# Tuning a nanobody against a helix-turn-helix domain

The surface this nanobody covers, on a helix-turn-helix domain protein from Bacteroidales, is built from helices and their adjoining loops. It mixes aromatic and sulfur-containing side chains with polar and charged ones.

Target sequence: MKSPIELYVSKKAKEHRLAKGWSLRYLADCMNVSHTFIKNIEDPESDKAYNLDHINMLAKVFECKISDLLPTYPLD

Starting nanobody: QLQLVESGGGLVQAGGSMRLSCAASRNVIGYEMGWHRQAPGKQRELVAKIFKRRTEYADSVKGRFTISRDNTKNTVYLQMNSLKVEDTAVYYCAALEFLKGEEYWGQGTQVTVSS

Modelled complex:
């Protein structure tokens, strides 16, 4: 089960992906990971989560700020 | 494995233009693609690189060279205008994968600029 911050990041990244109209496979290709990896991360029941290097790469791929993917304040 | 094959090099007079191509063996949308060059007796240097919409150029080529890519053809280009004798070098295509840090290099293509 993902932590609250892991769920937050997964949700924000999914929002960016959907806003661009990108498939799981397209984002996976941009990230050089499998689409199954992205699928598992976007599944709230999975324990798979983006690590810091992934978050940095997501910002490069989405052409957004790293901070756009993170909460401003700590979560409980 | 990712394979990169350069083409388009050759002999050109100073002030002329030339376009280099780099064909990748598979989809490179997630790679930072770049051109490097190595002149005789000098170290290899970055010429230009591209990732998504971001480009970067060496100061010595700004305004004269343009990097571009066509992801549908898995191909990266270097348009070289206003060529100088100092641009004479072997030009290498490179691909950088950010998460694993893997680098792939082509075999290089010779560009010779005659006065």
């Amino acid at each position: 089960m993902k932590s609250p911050i892991e769920l937050y990041v997964s949700k924000k990244a999914k929002e960016h992906r959907l806003a661009k109209g990108w498939s799981l496979r397209y984002l996976a290709d941009c990230m050089n990971v499998s689409h199954t990896f992205i699928k598992n991360i976007e599944d709230p029941e999975s324990d798979k989560a983006y690590n810091l290097d992934h978050i940095n790469m997501l910002a490069k791929v989405f052409e957004c700020k790293i901070s756009d993917l993170l909460p401003t304040y700590p979560l409980d | 494995q990712l394979q990169l094959v350069e083409s388009g090099g050759g002999l050109v007079q100073a002030g002329g233009s030339m376009r280099l191509s780099c064909a990748a063996s598979r989809n490179v949308i997630g790679y930072e693609m770049g051109w490097h060059r190595q002149a005789p007796g000098k170290q290899r240097e970055l010429v230009a690189k591209i990732f998504k919409r971001r480009t970067e150029y060496a100061d010595s080529v700004k305004g004269r060279f343009t990097i571009s890519r066509d992801n549908t053809k898995n191909t990266v280009y270097l348009q070289m205008n206003s060529l100088k004798v100092e641009d004479t070098a072997v030009y290498y295509c490179a691909a950088l994968e950010f998460l694993k840090g893997e680098e792939y290099w082509g075999q290089g293509t010779q560009v010779t600029v005659s006065s």

Numbering is sequential along each chain and follows no antibody scheme. Residues belong to the binder unless identified as the target's.

At the start, I29 in CDR1 rests against target Y26, D29 and C30, while the G30 backbone hydrogen-bonds to target N32. In CDR2, F51 lies against target M57 and K60, and R53 forms a salt bridge with target E63. In CDR3, E97 hydrogen-bonds to target N32, F98 shares the partners of F51, and L99 meets target D53, H54 and M57.

All structures and binding outcomes here are computed predictions, not measurements.

## Round 1: I29W/G30Y

I29W/G30Y ranks far worse than the starting design. The model can no longer place the nanobody reliably. Both mutations add bulk where CDR1 meets the target, so crowding is plausible, though their effects cannot be separated.

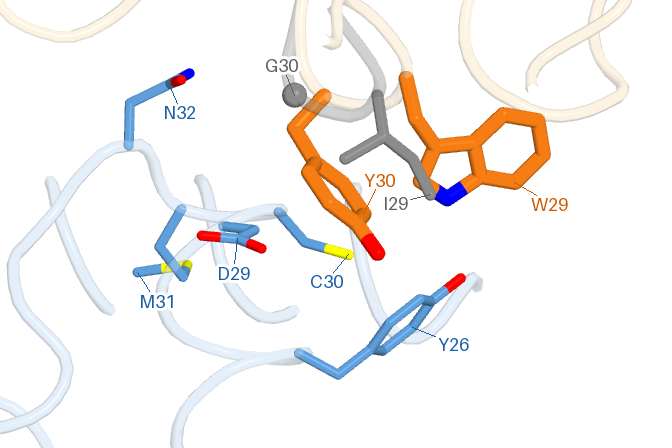
I29W/G30Y overlaid on the earlier pose near target Y26, D29 and N32, with old side chains gray, new ones orange and target residues blue. Here and below, any dashes link polar atoms that lie close in one sampled model; the text counts only contacts that most of the models share.

## Round 2: F51L/F98A

F51L/F98A is predicted to weaken binding greatly, and no dependable pose emerges. Both phenylalanines lie against target M57 and K60, whose methionine side chain and lysine hydrocarbon stem suit aromatic rings. Shrinking both probably removes important nonpolar contact.

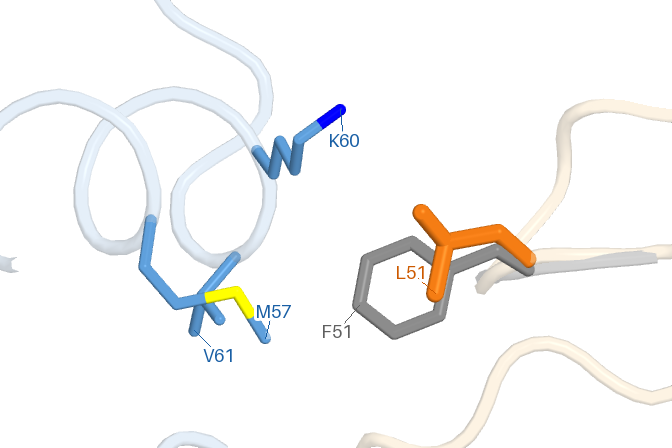
F51L overlaid on the earlier pose beside target M57, K60 and V61.

## Round 3: K52L

With K52L the modelled interface improves, and the mutation is kept. The lysine only grazes a largely hydrophobic patch, whereas leucine settles against target V61. Nearby, R54 gains a hydrogen bond to the backbone of target K60 and a salt bridge with target E63. Removing a charge from this patch may let CDR2 sit more snugly.

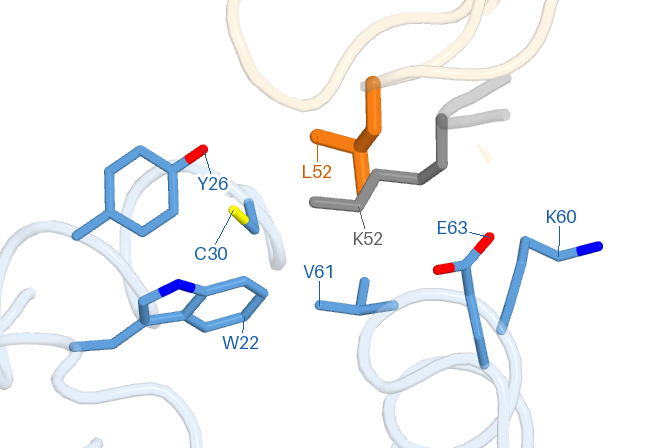
K52L among target W22, Y26, C30, K60, V61 and E63.

## Round 4: Y31F/G101R

Y31F/G101R comes out ahead in the prediction and is carried forward. Position 31 loses its hydroxyl but still leans on target N32, and position 101 in CDR3 makes no lasting contact before or after. The contacts do not explain the gain.

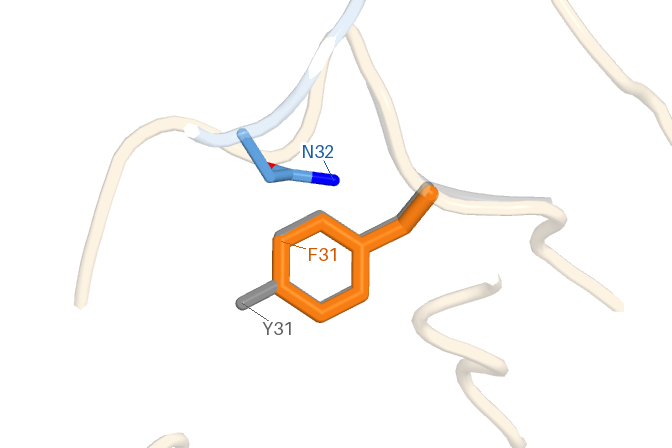
Y31F next to target N32.

## Round 5: T55P

T55P ranks about level with the best design so far and is not kept. Neither threonine nor proline at this CDR2 position consistently touches the target, which fits the neutral result.

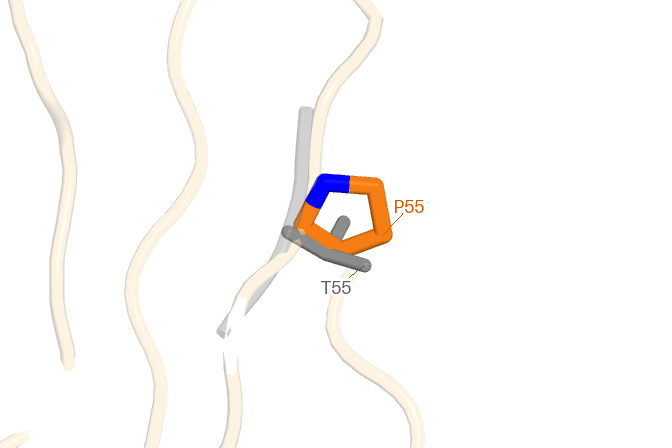
T55P, with no target residue close enough to draw.

## Round 6: I29M/L52W

The modelled interface deteriorates sharply with I29M/L52W. Methionine keeps the partners of isoleucine, while tryptophan exchanges target V61 for target W22, Y26, C30 and E63. R26 gains a hydrogen bond to target N32 and R101 a salt bridge with target D53, but G30 loses its bond to target N32 and F98 leaves target K60. The large ring may shift the whole nanobody, although I29M could also contribute.

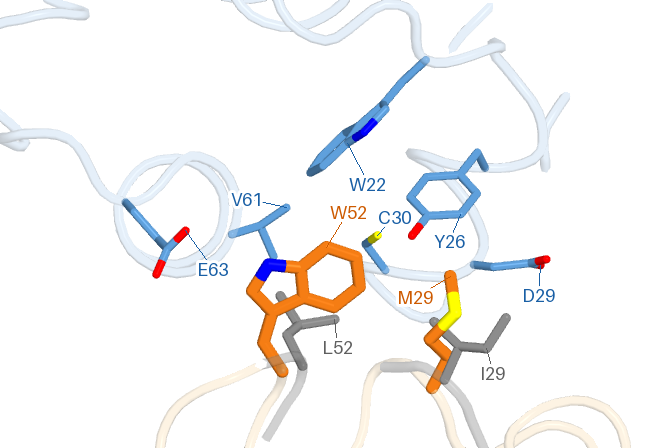
I29M/L52W with target W22, Y26, D29, C30, V61 and E63.

## Round 7: R53K/L99F

R53K/L99F falls far behind in the prediction. In the best design so far, R53 pairs with target E63 but also sits near the like charge of target K20; lysine does neither. F99 keeps the leucine's contacts and adds target M31. Around target N32, R26 gains a hydrogen bond, G30 loses one and E97 loses its packing, suggesting an unfavorable shift in fit.

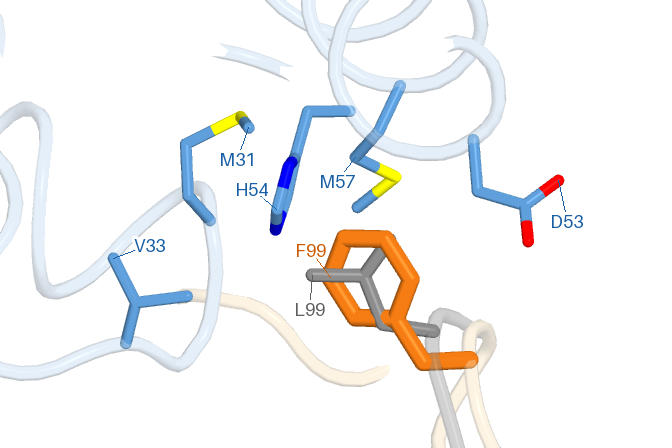
L99F with target M31, V33, D53, H54 and M57.

## Round 8: G30T

G30T alone is predicted to weaken binding severely. The glycine backbone hydrogen-bonds to target N32 and to the backbone of target D29, whereas the threonine variant has no trustworthy placement. Such a close approach probably leaves no room for a branched side chain.

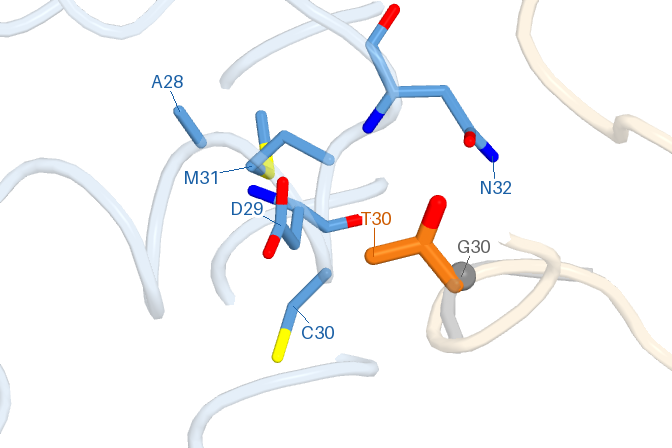
G30T overlaid on the earlier pose beside target A28 through N32.

## Round 9: G30A/F98W

G30A/F98W ranks far worse, and its position on the target is uncertain. Alanine adds a methyl group near target D29 and N32, and tryptophan enlarges the ring facing target M57 and K60. Either could spoil a close fit.

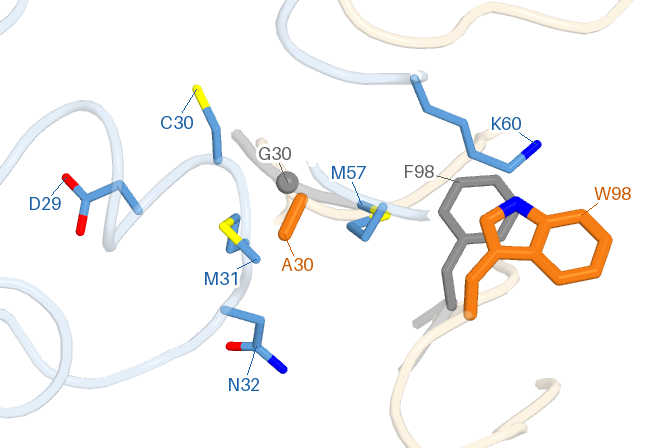
G30A/F98W with target D29, N32, M57 and K60.

## Round 10: G30A

With G30A by itself, the modelled interface deteriorates greatly. Alanine touches target C30 and N32, but the glycine's backbone hydrogen bonds disappear, and F31 loses contact with target N32. Even a methyl group seems to hold the loop away, or the loop may need a backbone shape that favors glycine.

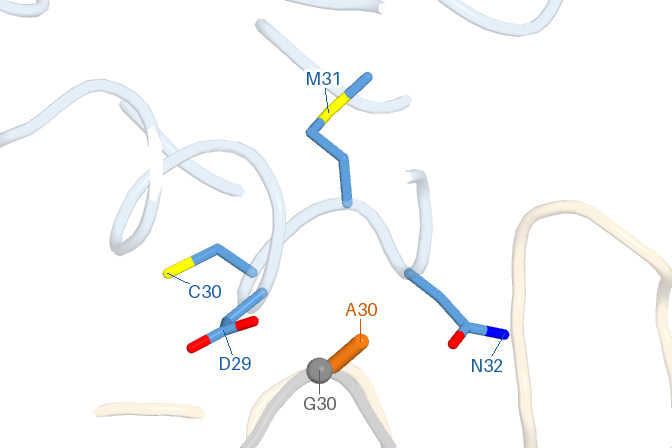
G30A beside target D29, C30, M31 and N32.

## Round 11: R53E/E97Q

R53E/E97Q leaves predicted binding essentially unchanged and is not adopted. Glutamine rests on target N32 as glutamate does. Position 53 gives up both its salt bridge with target E63 and its proximity to target K20, so lost attraction and relieved repulsion may roughly cancel.

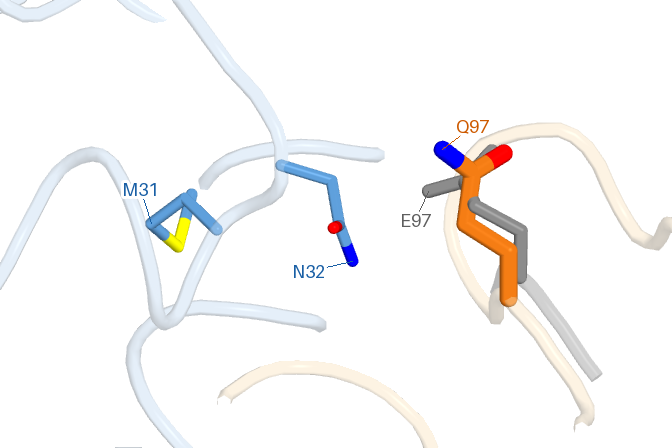
E97Q near target M31 and N32.

## Round 12: I29K/F98W

In the prediction, I29K/F98W comes out far behind. Tryptophan still meets target M57 and K60. Lysine retains target Y26 and D29 but loses target C30, which L52 now touches, and the bond from G30 to target N32 disappears. A charge may be poorly tolerated where isoleucine sits, but F98W could share responsibility.

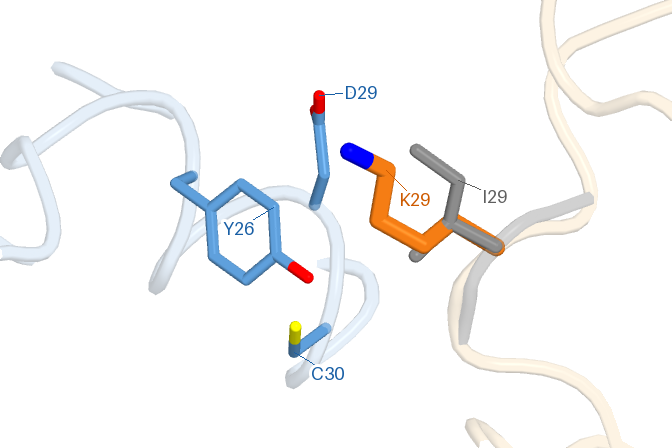
I29K against target Y26, D29 and C30.

## Round 13: R53E/L96Y

R53E/L96Y is predicted to strengthen binding, and both mutations join the best design so far. Position 53 again leaves target K20 and E63, and neither residue at 96 in CDR3 makes a persistent contact. L52 gains target C30, while G30 loses its bond to target N32, so that bond appears dispensable. Since R53E/E97Q is neutral, an indirect effect of Y96 is possible, but no variant isolates it.

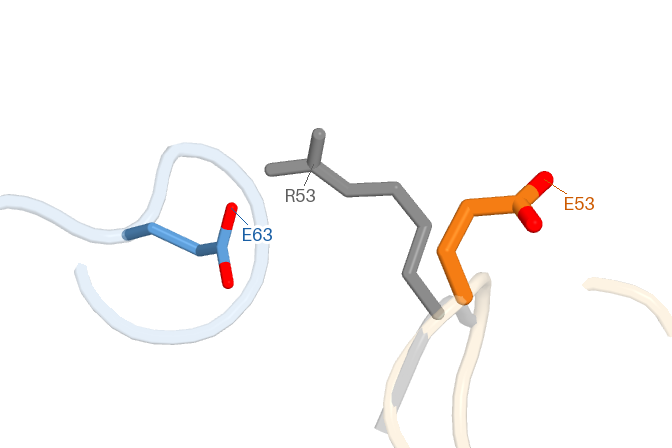
R53E with target E63.

## Round 14: F31Q/R54T

F31Q/R54T ranks worse than the best design so far. Glutamine only brushes target N32, where phenylalanine packs. The short threonine scarcely reaches target E63, giving up the arginine's salt bridge there and its hydrogen bond to the backbone of target K60. L52 also loses target C30. Any of these losses could matter.

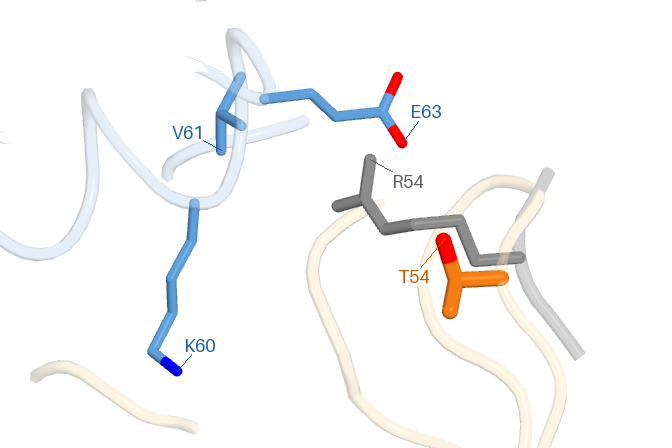
R54T near target K60, V61 and E63.

## Round 15: G30I/L52I

Predicted binding weakens drastically with G30I/L52I, and the model settles on no reliable arrangement. Isoleucine at 52 might fit target C30 and V61 differently from leucine. Given G30A and G30T, however, the likelier cause is bulk where G30 bonds to the backbone of target D29.

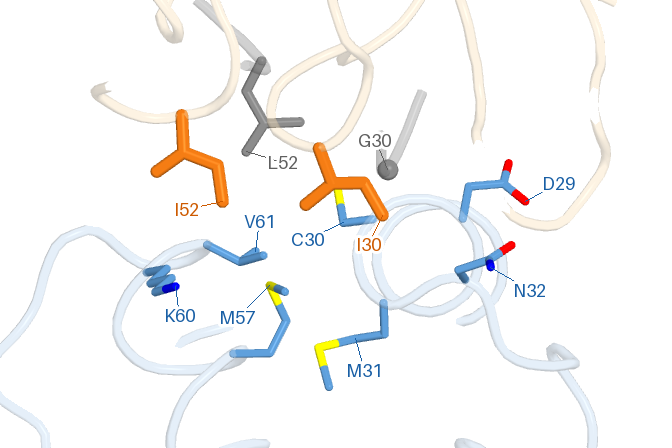
G30I/L52I with target D29, C30, N32, K60 and V61.

## Round 16: F31G/F51H

F31G/F51H ranks far worse, with a pose too uncertain to interpret. Glycine removes the ring beside target N32 and may loosen CDR1, while histidine offers target M57 and K60 a smaller, more polar ring. Either or both could account for the drop.

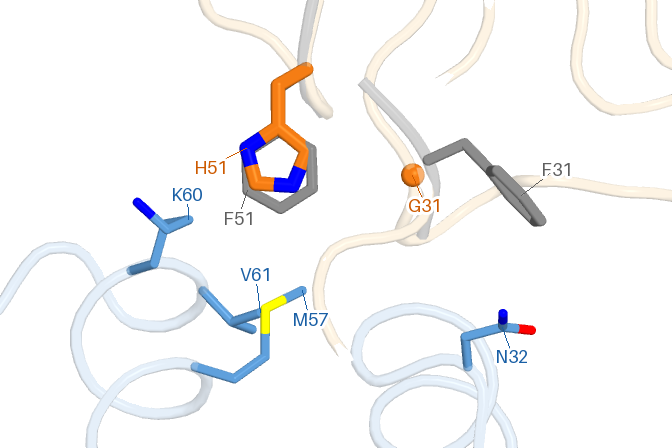
F31G/F51H overlaid on the earlier pose near target N32, M57, K60 and V61.

## The overall best design

The best design carries Y31F/K52L/R53E/L96Y/G101R. It ranks far better than the start, and its interface is predicted with confidence.

Final sequence: QLQLVESGGGLVQAGGSMRLSCAASRNVIGFEMGWHRQAPGKQRELVAKIFLERTEYADSVKGRFTISRDNTKNTVYLQMNSLKVEDTAVYYCAAYEFLKREEYWGQGTQVTVSS

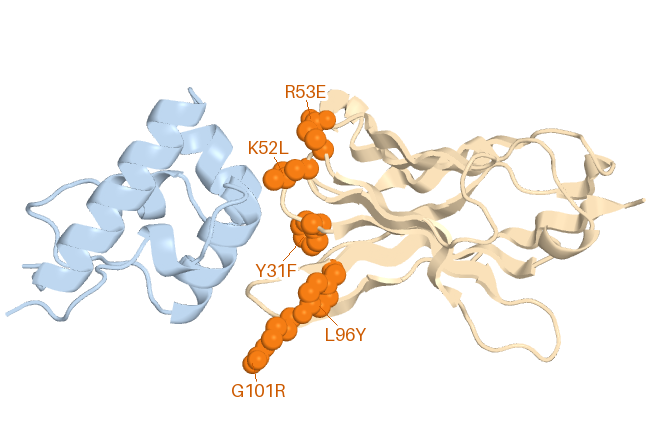
The final complex, with the target pale blue, the binder pale orange and side chains that differ from the start as orange spheres.

## What this target wants from a binder

The predictions most clearly favor glycine at 30, whose backbone bonds to that of target D29, and leucine at 52, against target C30 and V61.

Around them, the favored design has hydrophobic side chains: I29 on target Y26, D29 and C30; aromatic F51 and F98 on target M57 and K60; and L99 on target D53, H54 and M57. F31 packs against target N32, E97 hydrogen-bonds to it, and the long, positive R54 reaches target E63 and the backbone of target K60. Evidence for these positions comes from paired mutations and is less specific, and glutamine may serve at 97. E53, Y96 and R101 accompany gains without steady contacts of their own.

The predictions argue against adding a side chain at 30. More tentatively, they disfavor charge at 29, extra bulk at 29, 52, 98 or 99, and smaller or more polar replacements for the interface phenylalanines. New contacts alone are a poor guide, since several variants gain some and still rank far worse.